Q: The target is a WYL domain-containing protein from Paenibacillaceae, possibly a single domain of it, and the binder is a nanobody.

Target: MQKYIGKDVQLIYVDRKGNVSIRNVRVLVTGDQRFLAYCYEAKAVRTFNRSGVVDIELVSSKPLHGSALSSYSNSV

Starting nanobody: QVQLVETGGGLVQPGGSLRLSCTASGFIDGINSSTWYRQAPGKQRELVAVIRITDGLTNYTDSVRGRFTISRDNTKNMVYLQMNSLKPEDTAVYYCNVFLKSSWGQGTQVTVSS

Predicted structure:
């Protein structure tokens, strides 16, 4: 997790209710069990459980097919 | 960048089954998970299932939990979606993806006719 601090990432995330979703965040602070990140969908800083992260990848490209989740990147 | 090809779609009756396959072409390094998405006409593309390659952990959306199974064949480097107890609301174009490491393919059409 520390290698993502200050970077925009996309998460495959499972919440406490067991719902899986995609989250676009900028990682701010990491701890042992949780991390703080700016959530672009919520336009707010949120706390995430590290155990809820199924996968995490750096956001490096703009959407090719008009995905609503990645329109936030404000690409050229 | 990886190209993915989805196969196995078709027309099926409610309650029927289909098995979708995902084949990768091109070079992939550092794959952590594979995903299936679907898009019904007039709706946004939605996540359906994920498998984490490192430990085989699977997760599903509520609408398909208990009916769909994502799996991977290590010997063929393929990812599958077994769809059982299909319903008309499962009608969509299904896409596989290697989370943020591939472009979208053409998908495979699944039609569940009443």
């Amino acid at each position: 997790m520390q290698k993502y601090i200050g970077k925009d990432v996309q998460l495959i995330y499972v919440d406490r209710k067991g719902n899986v979703s995609i989250r676009n965040v900028r990682v701010l602070v990491t701890g042992d069990q949780r991390f703080l990140a700016y959530c672009y969908e919520a336009k707010a800083v949120r706390t995430f459980n590290r155990s809820g992260v199924v996968d995490i990848e750096l956001v490096s490209s703009k959407p090719l097919h008009g995905s609503a989740l990645s329109s936030y990147s404000n690409s050229v | 960048q990886v190209q993915l090809v989805e196969t196995g779609g078709g027309l099926v009756q409610p309650g029927g089954s289909l098995r979708l396959s995902c084949t990768a072409s091109g070079f992939i390094d550092g794959i952590n998970s594979s995903t299936w998405y679907r898009q019904a006409p007039g709706k946004q593309r939605e996540l359906v299932a994920v498998i984490r390659i490192t430990d085989g952990l699977t997760n599903y959306t509520d609408s398909v939990r208990g009916r769909f199974t994502i799996s991977r064949d290590n010997t063929k480097n393929m990812v599958y979606l077994q769809m059982n107890s299909l319903k008309p609301e499962d009608t969509a174009v299904y896409y596989c993806n290697v989370f943020l490491k591939s472009s979208w393919g053409q998908g495979t059409q699944v039609t569940v006719s009443s």

How does the starting design sit?

A: The model cannot place it on the target with confidence. Every structure and outcome here is computed, so binding is predicted rather than measured. Numbering runs sequentially along each chain, without an antibody scheme. Mutations are always in the nanobody, and each round is compared with the incumbent, the best design so far.

Q: What does L100->E do in CDR3?

A: It is predicted to impair binding. An acid replaces a hydrophobic side chain, but neither version has a reliable pose, so no contact explains the result.

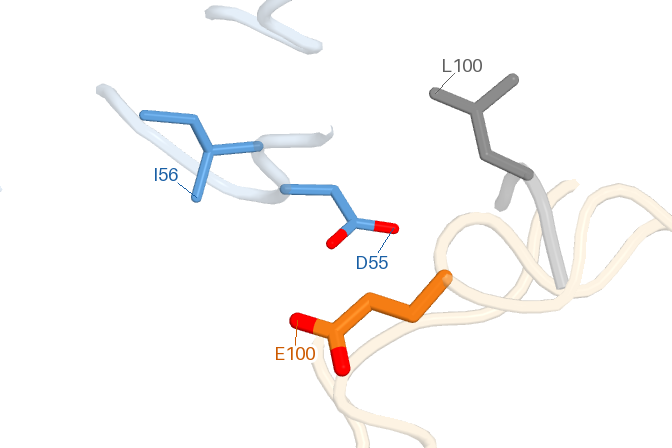
L100->E near target D55 and I56, with the old binder overlaid on the new pose, the old side chain gray, the new one orange and target residues blue. In every panel, a dashed line is a polar contact in that particular model; only those that persist from model to model count as bonds in the text.

Q: And R52->W, in CDR2?

A: Predicted affinity falls. Trading a positive charge for a large aromatic ring leaves the placement just as unresolved.

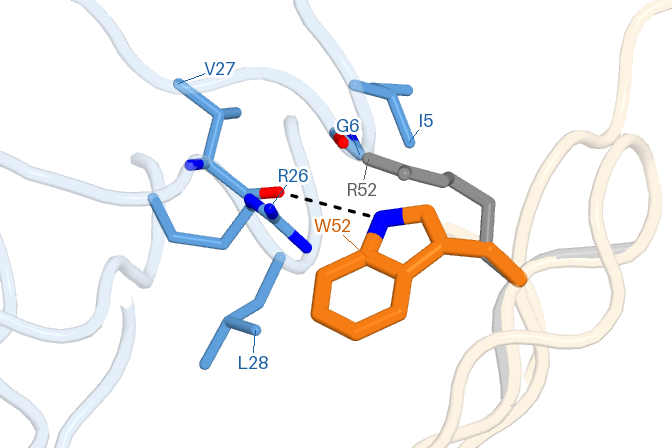
R52->W, overlaid on the new pose, near target I5, R26 and L28.

Q: What about N32->F/R52->Q, across CDR1 and CDR2?

A: The pair is a predicted loss. CDR1 gains a ring and CDR2 loses a charge, but their effects cannot be separated, and no dependable interface emerges.

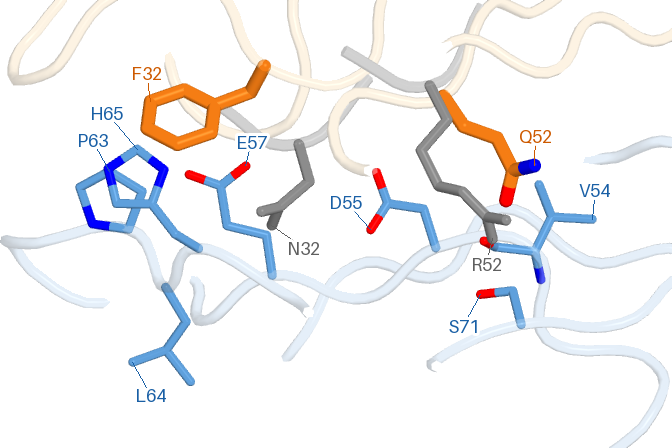
N32->F/R52->Q, overlaid on the new pose, near target V54, D55 and E57.

Q: How does R52->L fare?

A: It is expected to reduce affinity. Leucine is shorter and nonpolar, and the docking stays too uncertain to say why that matters.

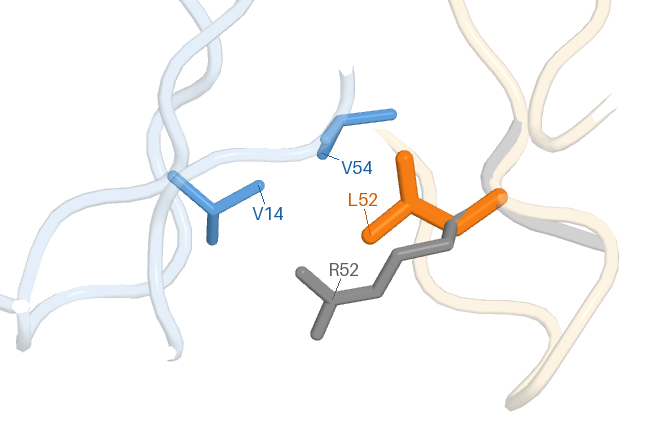
R52->L, overlaid on the new pose, near target V14 and V54.

Q: And R52->M?

A: Methionine is predicted to be damaging too, again without a settled pose. It keeps much of arginine's length and flexibility, which hints that the charged tip matters.

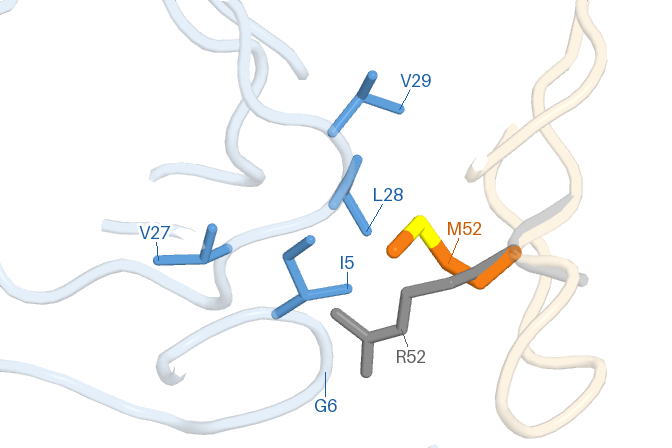
R52->M, overlaid on the new pose, near target I5, V27 and L28.

Q: What happens with F99->V in CDR3?

A: Predicted affinity drops. Valine offers less surface for packing than phenylalanine, though neither has trustworthy contacts here to support that explanation.

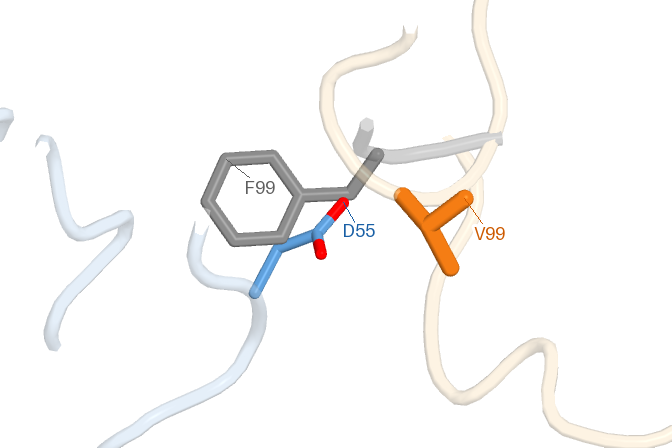
F99->V, overlaid on the new pose, near target D55.

Q: What about N32->P/L100->V?

A: Together they are predicted to impair binding. Proline restricts the CDR1 backbone and valine shortens a CDR3 side chain, but with the placement still unclear, the cause is unknown.

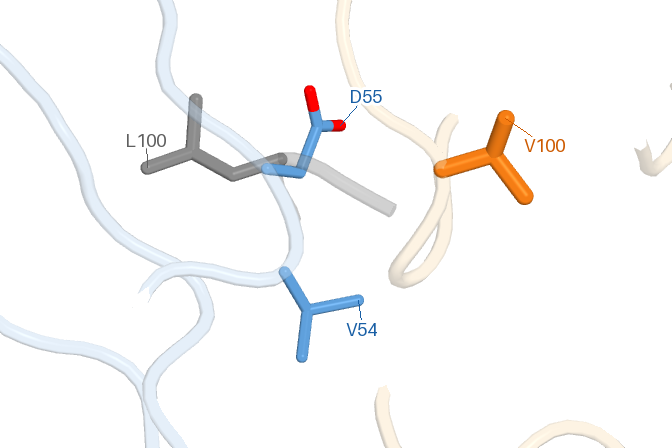
L100->V, overlaid on the new pose, near target V54 and D55.

Q: And N32->S/L100->Q?

A: This is another predicted loss. Neutral polar residues at both positions produce no convincing interface.

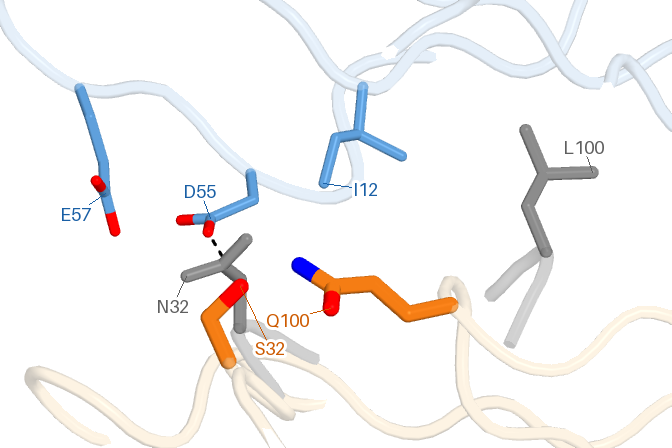
N32->S/L100->Q, overlaid on the new pose, near target I12, D55 and E57.

Q: What does S33->N do in CDR1?

A: It is expected to reduce affinity. A small hydroxyl gives way to a larger amide, and no firm contacts are available to interpret.

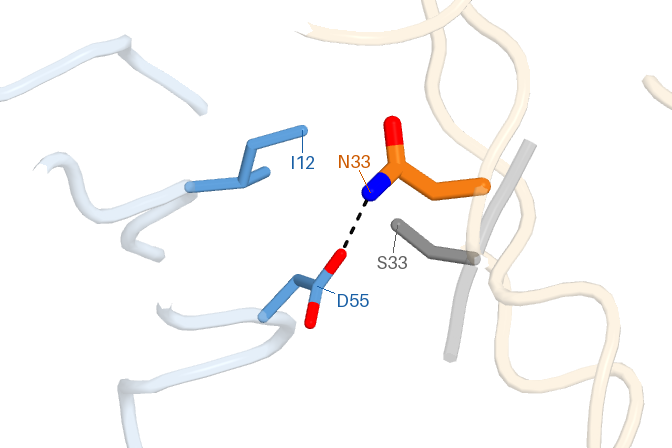
S33->N near target I12 and D55.

Q: How about V50->G/S103->K, in CDR2 and CDR3?

A: The combination is predicted to be damaging. It removes a hydrophobic side chain and adds a charge, with the pose still undetermined. The starting design remains the incumbent.

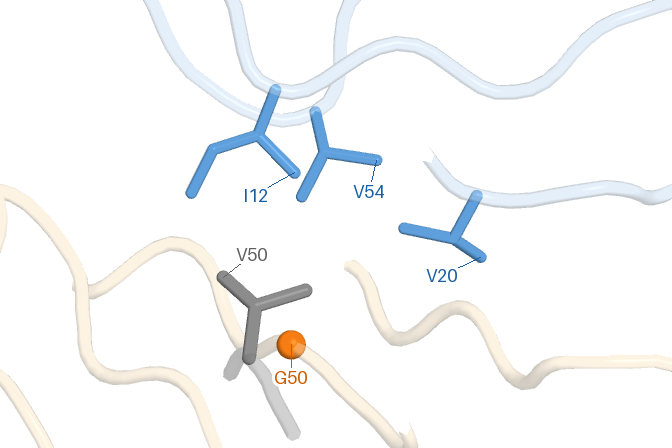
V50->G near target I12, V20 and V54.

Q: What comes of I31->R/L100->G, in CDR1 and CDR3?

A: The pair is predicted to improve binding and becomes the incumbent. A credible pose now appears, with nanobody R31 grazing target D55 and G100 just reaching target E57. Arginine may suit this acidic patch, and glycine may relieve crowding or let CDR3 bend. However, such faint contacts explain little, and neither mutation can be credited alone.

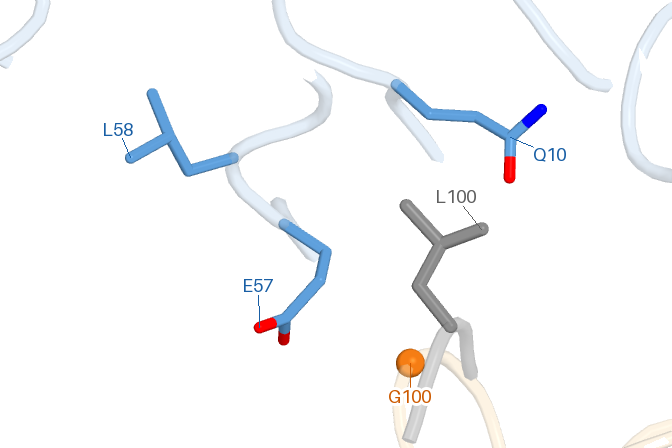
L100->G near target Q10, E57 and L58.

Q: From there, what does S33->T or its neighborhood tolerate in the case of S33->L/T35->V?

A: That CDR1 pair brings a large predicted loss. In the incumbent, S33 packs against target D55 and hydrogen-bonds to it through both side chain and backbone, while T35 brushes target I12. After the mutations, the pose is no longer reliable. Putting a bulky leucine where a hydroxyl meets an acid is a plausible cause, although T35->V may contribute.

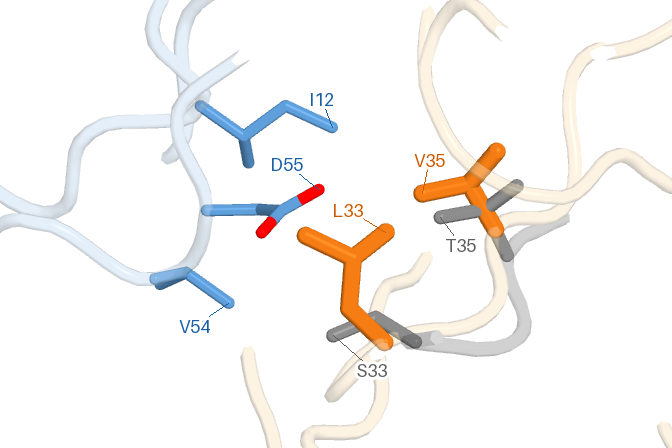
S33->L/T35->V near target I12, V54 and D55.

Q: And N32->H/R52->E?

A: Predicted affinity falls sharply. Nanobody N32 has only glancing contact with target D55 and E57, whereas R52 lies against target V54 and hydrogen-bonds to its backbone. The variant has no dependable pose. Glutamate cannot replace arginine as a hydrogen-bond donor and may be repelled by the nearby target acids, but histidine's share is unknown.

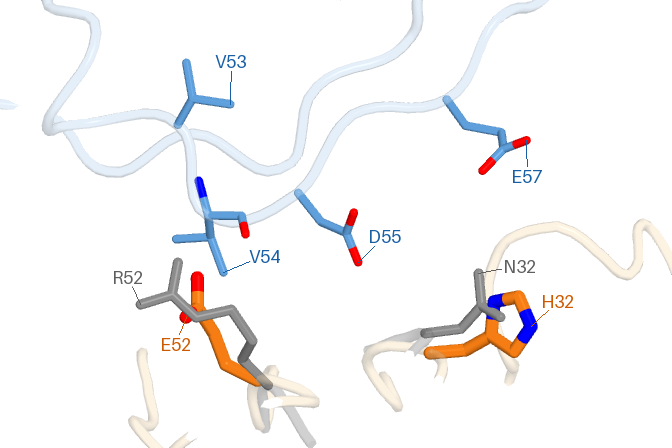
N32->H/R52->E, overlaid on the earlier design's pose, near target V54, D55 and E57.

Q: What about S33->T/T58->P, in CDR1 and CDR2?

A: This is predicted to be advantageous, and both mutations carry forward. Like serine, T33 hydrogen-bonds to target D55 and rests against it, but it also packs against target I12. Nanobody V50 gains contact with target V20 as well. Threonine's hydroxyl and methyl seem suited to a spot between an acid and a hydrophobic residue. Position 58 makes no lasting target contact before or after, yet proline could shape CDR2, so the credit stays with the pair.

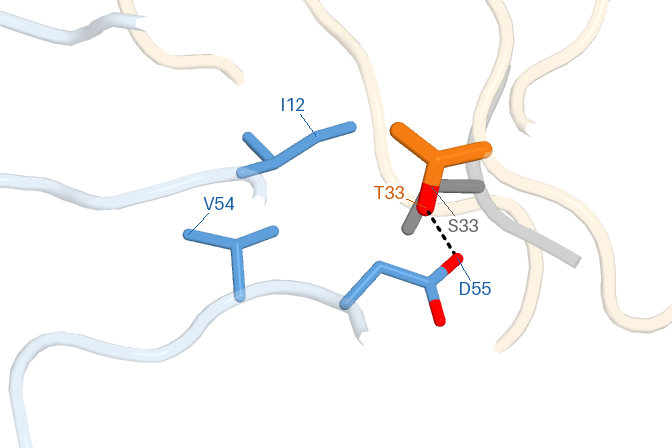
S33->T near target I12, V54 and D55.

Q: How does R52->H fare?

A: It is predicted to impair binding. Histidine still packs against target V54 but loses arginine's hydrogen bond to that residue's backbone. Arginine's reach and positive charge probably both help beside target D55, which would fit the predicted losses with the other replacements here.

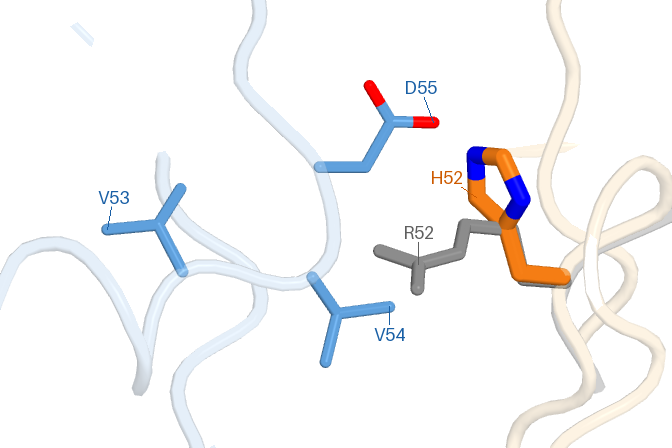
R52->H near target V53, V54 and D55.

Q: What does N32->K do?

A: It is expected to enhance affinity, and this design becomes the incumbent. Asparagine only skims target D55, while lysine forms a salt bridge with target E57. The mutation is made alone, so the predicted gain belongs to it, most likely because a long, positive side chain can reach the acid.

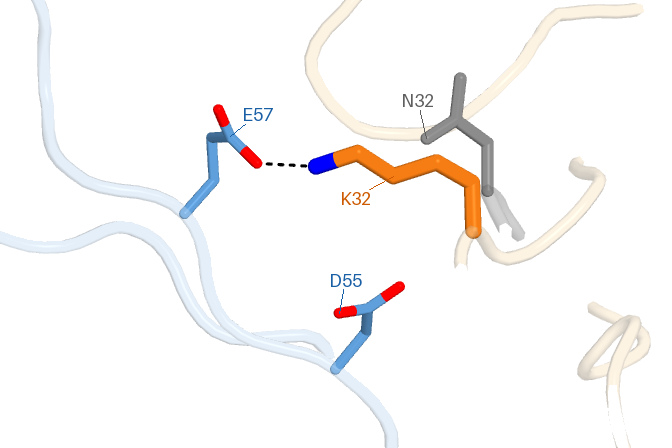
N32->K near target D55 and E57.

Q: And K32->H/N59->I, in CDR1 and CDR2?

A: The pair is predicted to be severely damaging. Histidine gives up the salt bridge to target E57 and makes only slight contact with target D55. I59 packs against target V14 and V20, as asparagine does. Elsewhere, hydrogen bonds from the backbones of nanobody T33, Y60 and D62 to target D55, V20 and N19, respectively, disappear. The disruption thus extends well beyond the salt bridge, and either mutation could contribute.

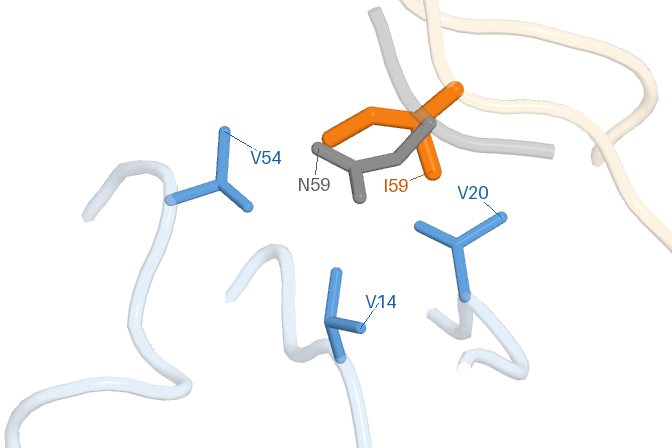
N59->I near target V14, V20 and V54.

Q: What about S34->A/I53->L, in CDR1 and CDR2?

A: They are predicted to be tolerated, with little change, and the incumbent stays. Neither position touches the target consistently, before or after. Nanobody R52 does lose its hydrogen bond to the target V54 backbone, suggesting that this bond is not the whole of arginine's value.

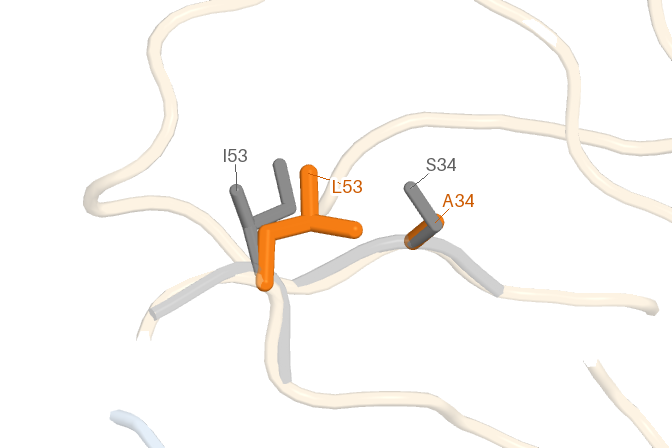
S34->A/I53->L, overlaid on the new pose, with no target residue close enough to draw.

Q: And S34->A/L57->T, in the same loops?

A: Predicted affinity is essentially unchanged, so the incumbent stays. Old and new side chains alike lack persistent target contacts, which probably explains why their polarity matters little.

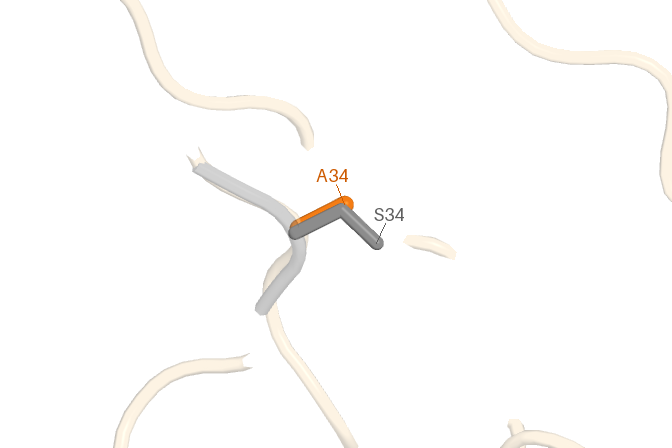
S34->A, with no target residue close enough to draw.

Q: Which design is best overall?

A: The one carrying I31->R/N32->K/S33->T/T58->P/L100->G. Its predicted binding is far better than the start's, although confidence in the interface is only moderate.

Final nanobody: QVQLVETGGGLVQPGGSLRLSCTASGFIDGRKTSTWYRQAPGKQRELVAVIRITDGLPNYTDSVRGRFTISRDNTKNMVYLQMNSLKPEDTAVYYCNVFGKSSWGQGTQVTVSS

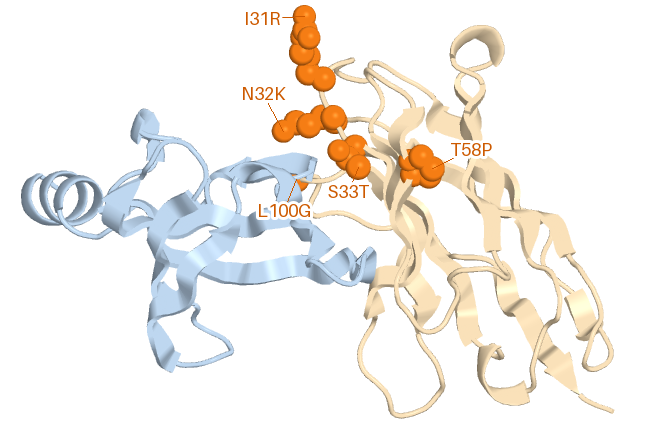
The final complex, with the target pale blue, the binder pale orange and side chains that differ from the start as orange spheres.

Q: What does this target want from a binder?

A: The modelled site lies mostly on strands, with hydrophobic residues beside an acidic patch. At the acids, the predictions favor lysine at nanobody position 32 for target E57, and a small hydroxyl residue at 33, with threonine meeting both target D55 and I12. They favor arginine at 52, against target V54.

Packing carries much of the rest. The nanobody's aromatic F99 covers target Q10 to I12, I22 and D55 to E57, while its V50 covers target I12 and V20, and its N59 meets target V14 and V20. The framework takes part too, though no round tests it. Nanobody L47 packs along target V20 to I22 and T61 against target V20, while Y60, D62 and R65 hydrogen-bond to target V20, N19 and G18, respectively.

The predictions favor keeping R31 with G100, and P58 with T33, since these are assessed only as pairs. They argue against replacing R52, shrinking F99 or enlarging position 33 to asparagine. Less directly, from paired mutations, they disfavor leucine at 33, histidine at 32 and glycine at 50. Nanobody positions 34, 53 and 57 appear to accept modest changes, with no predicted gain.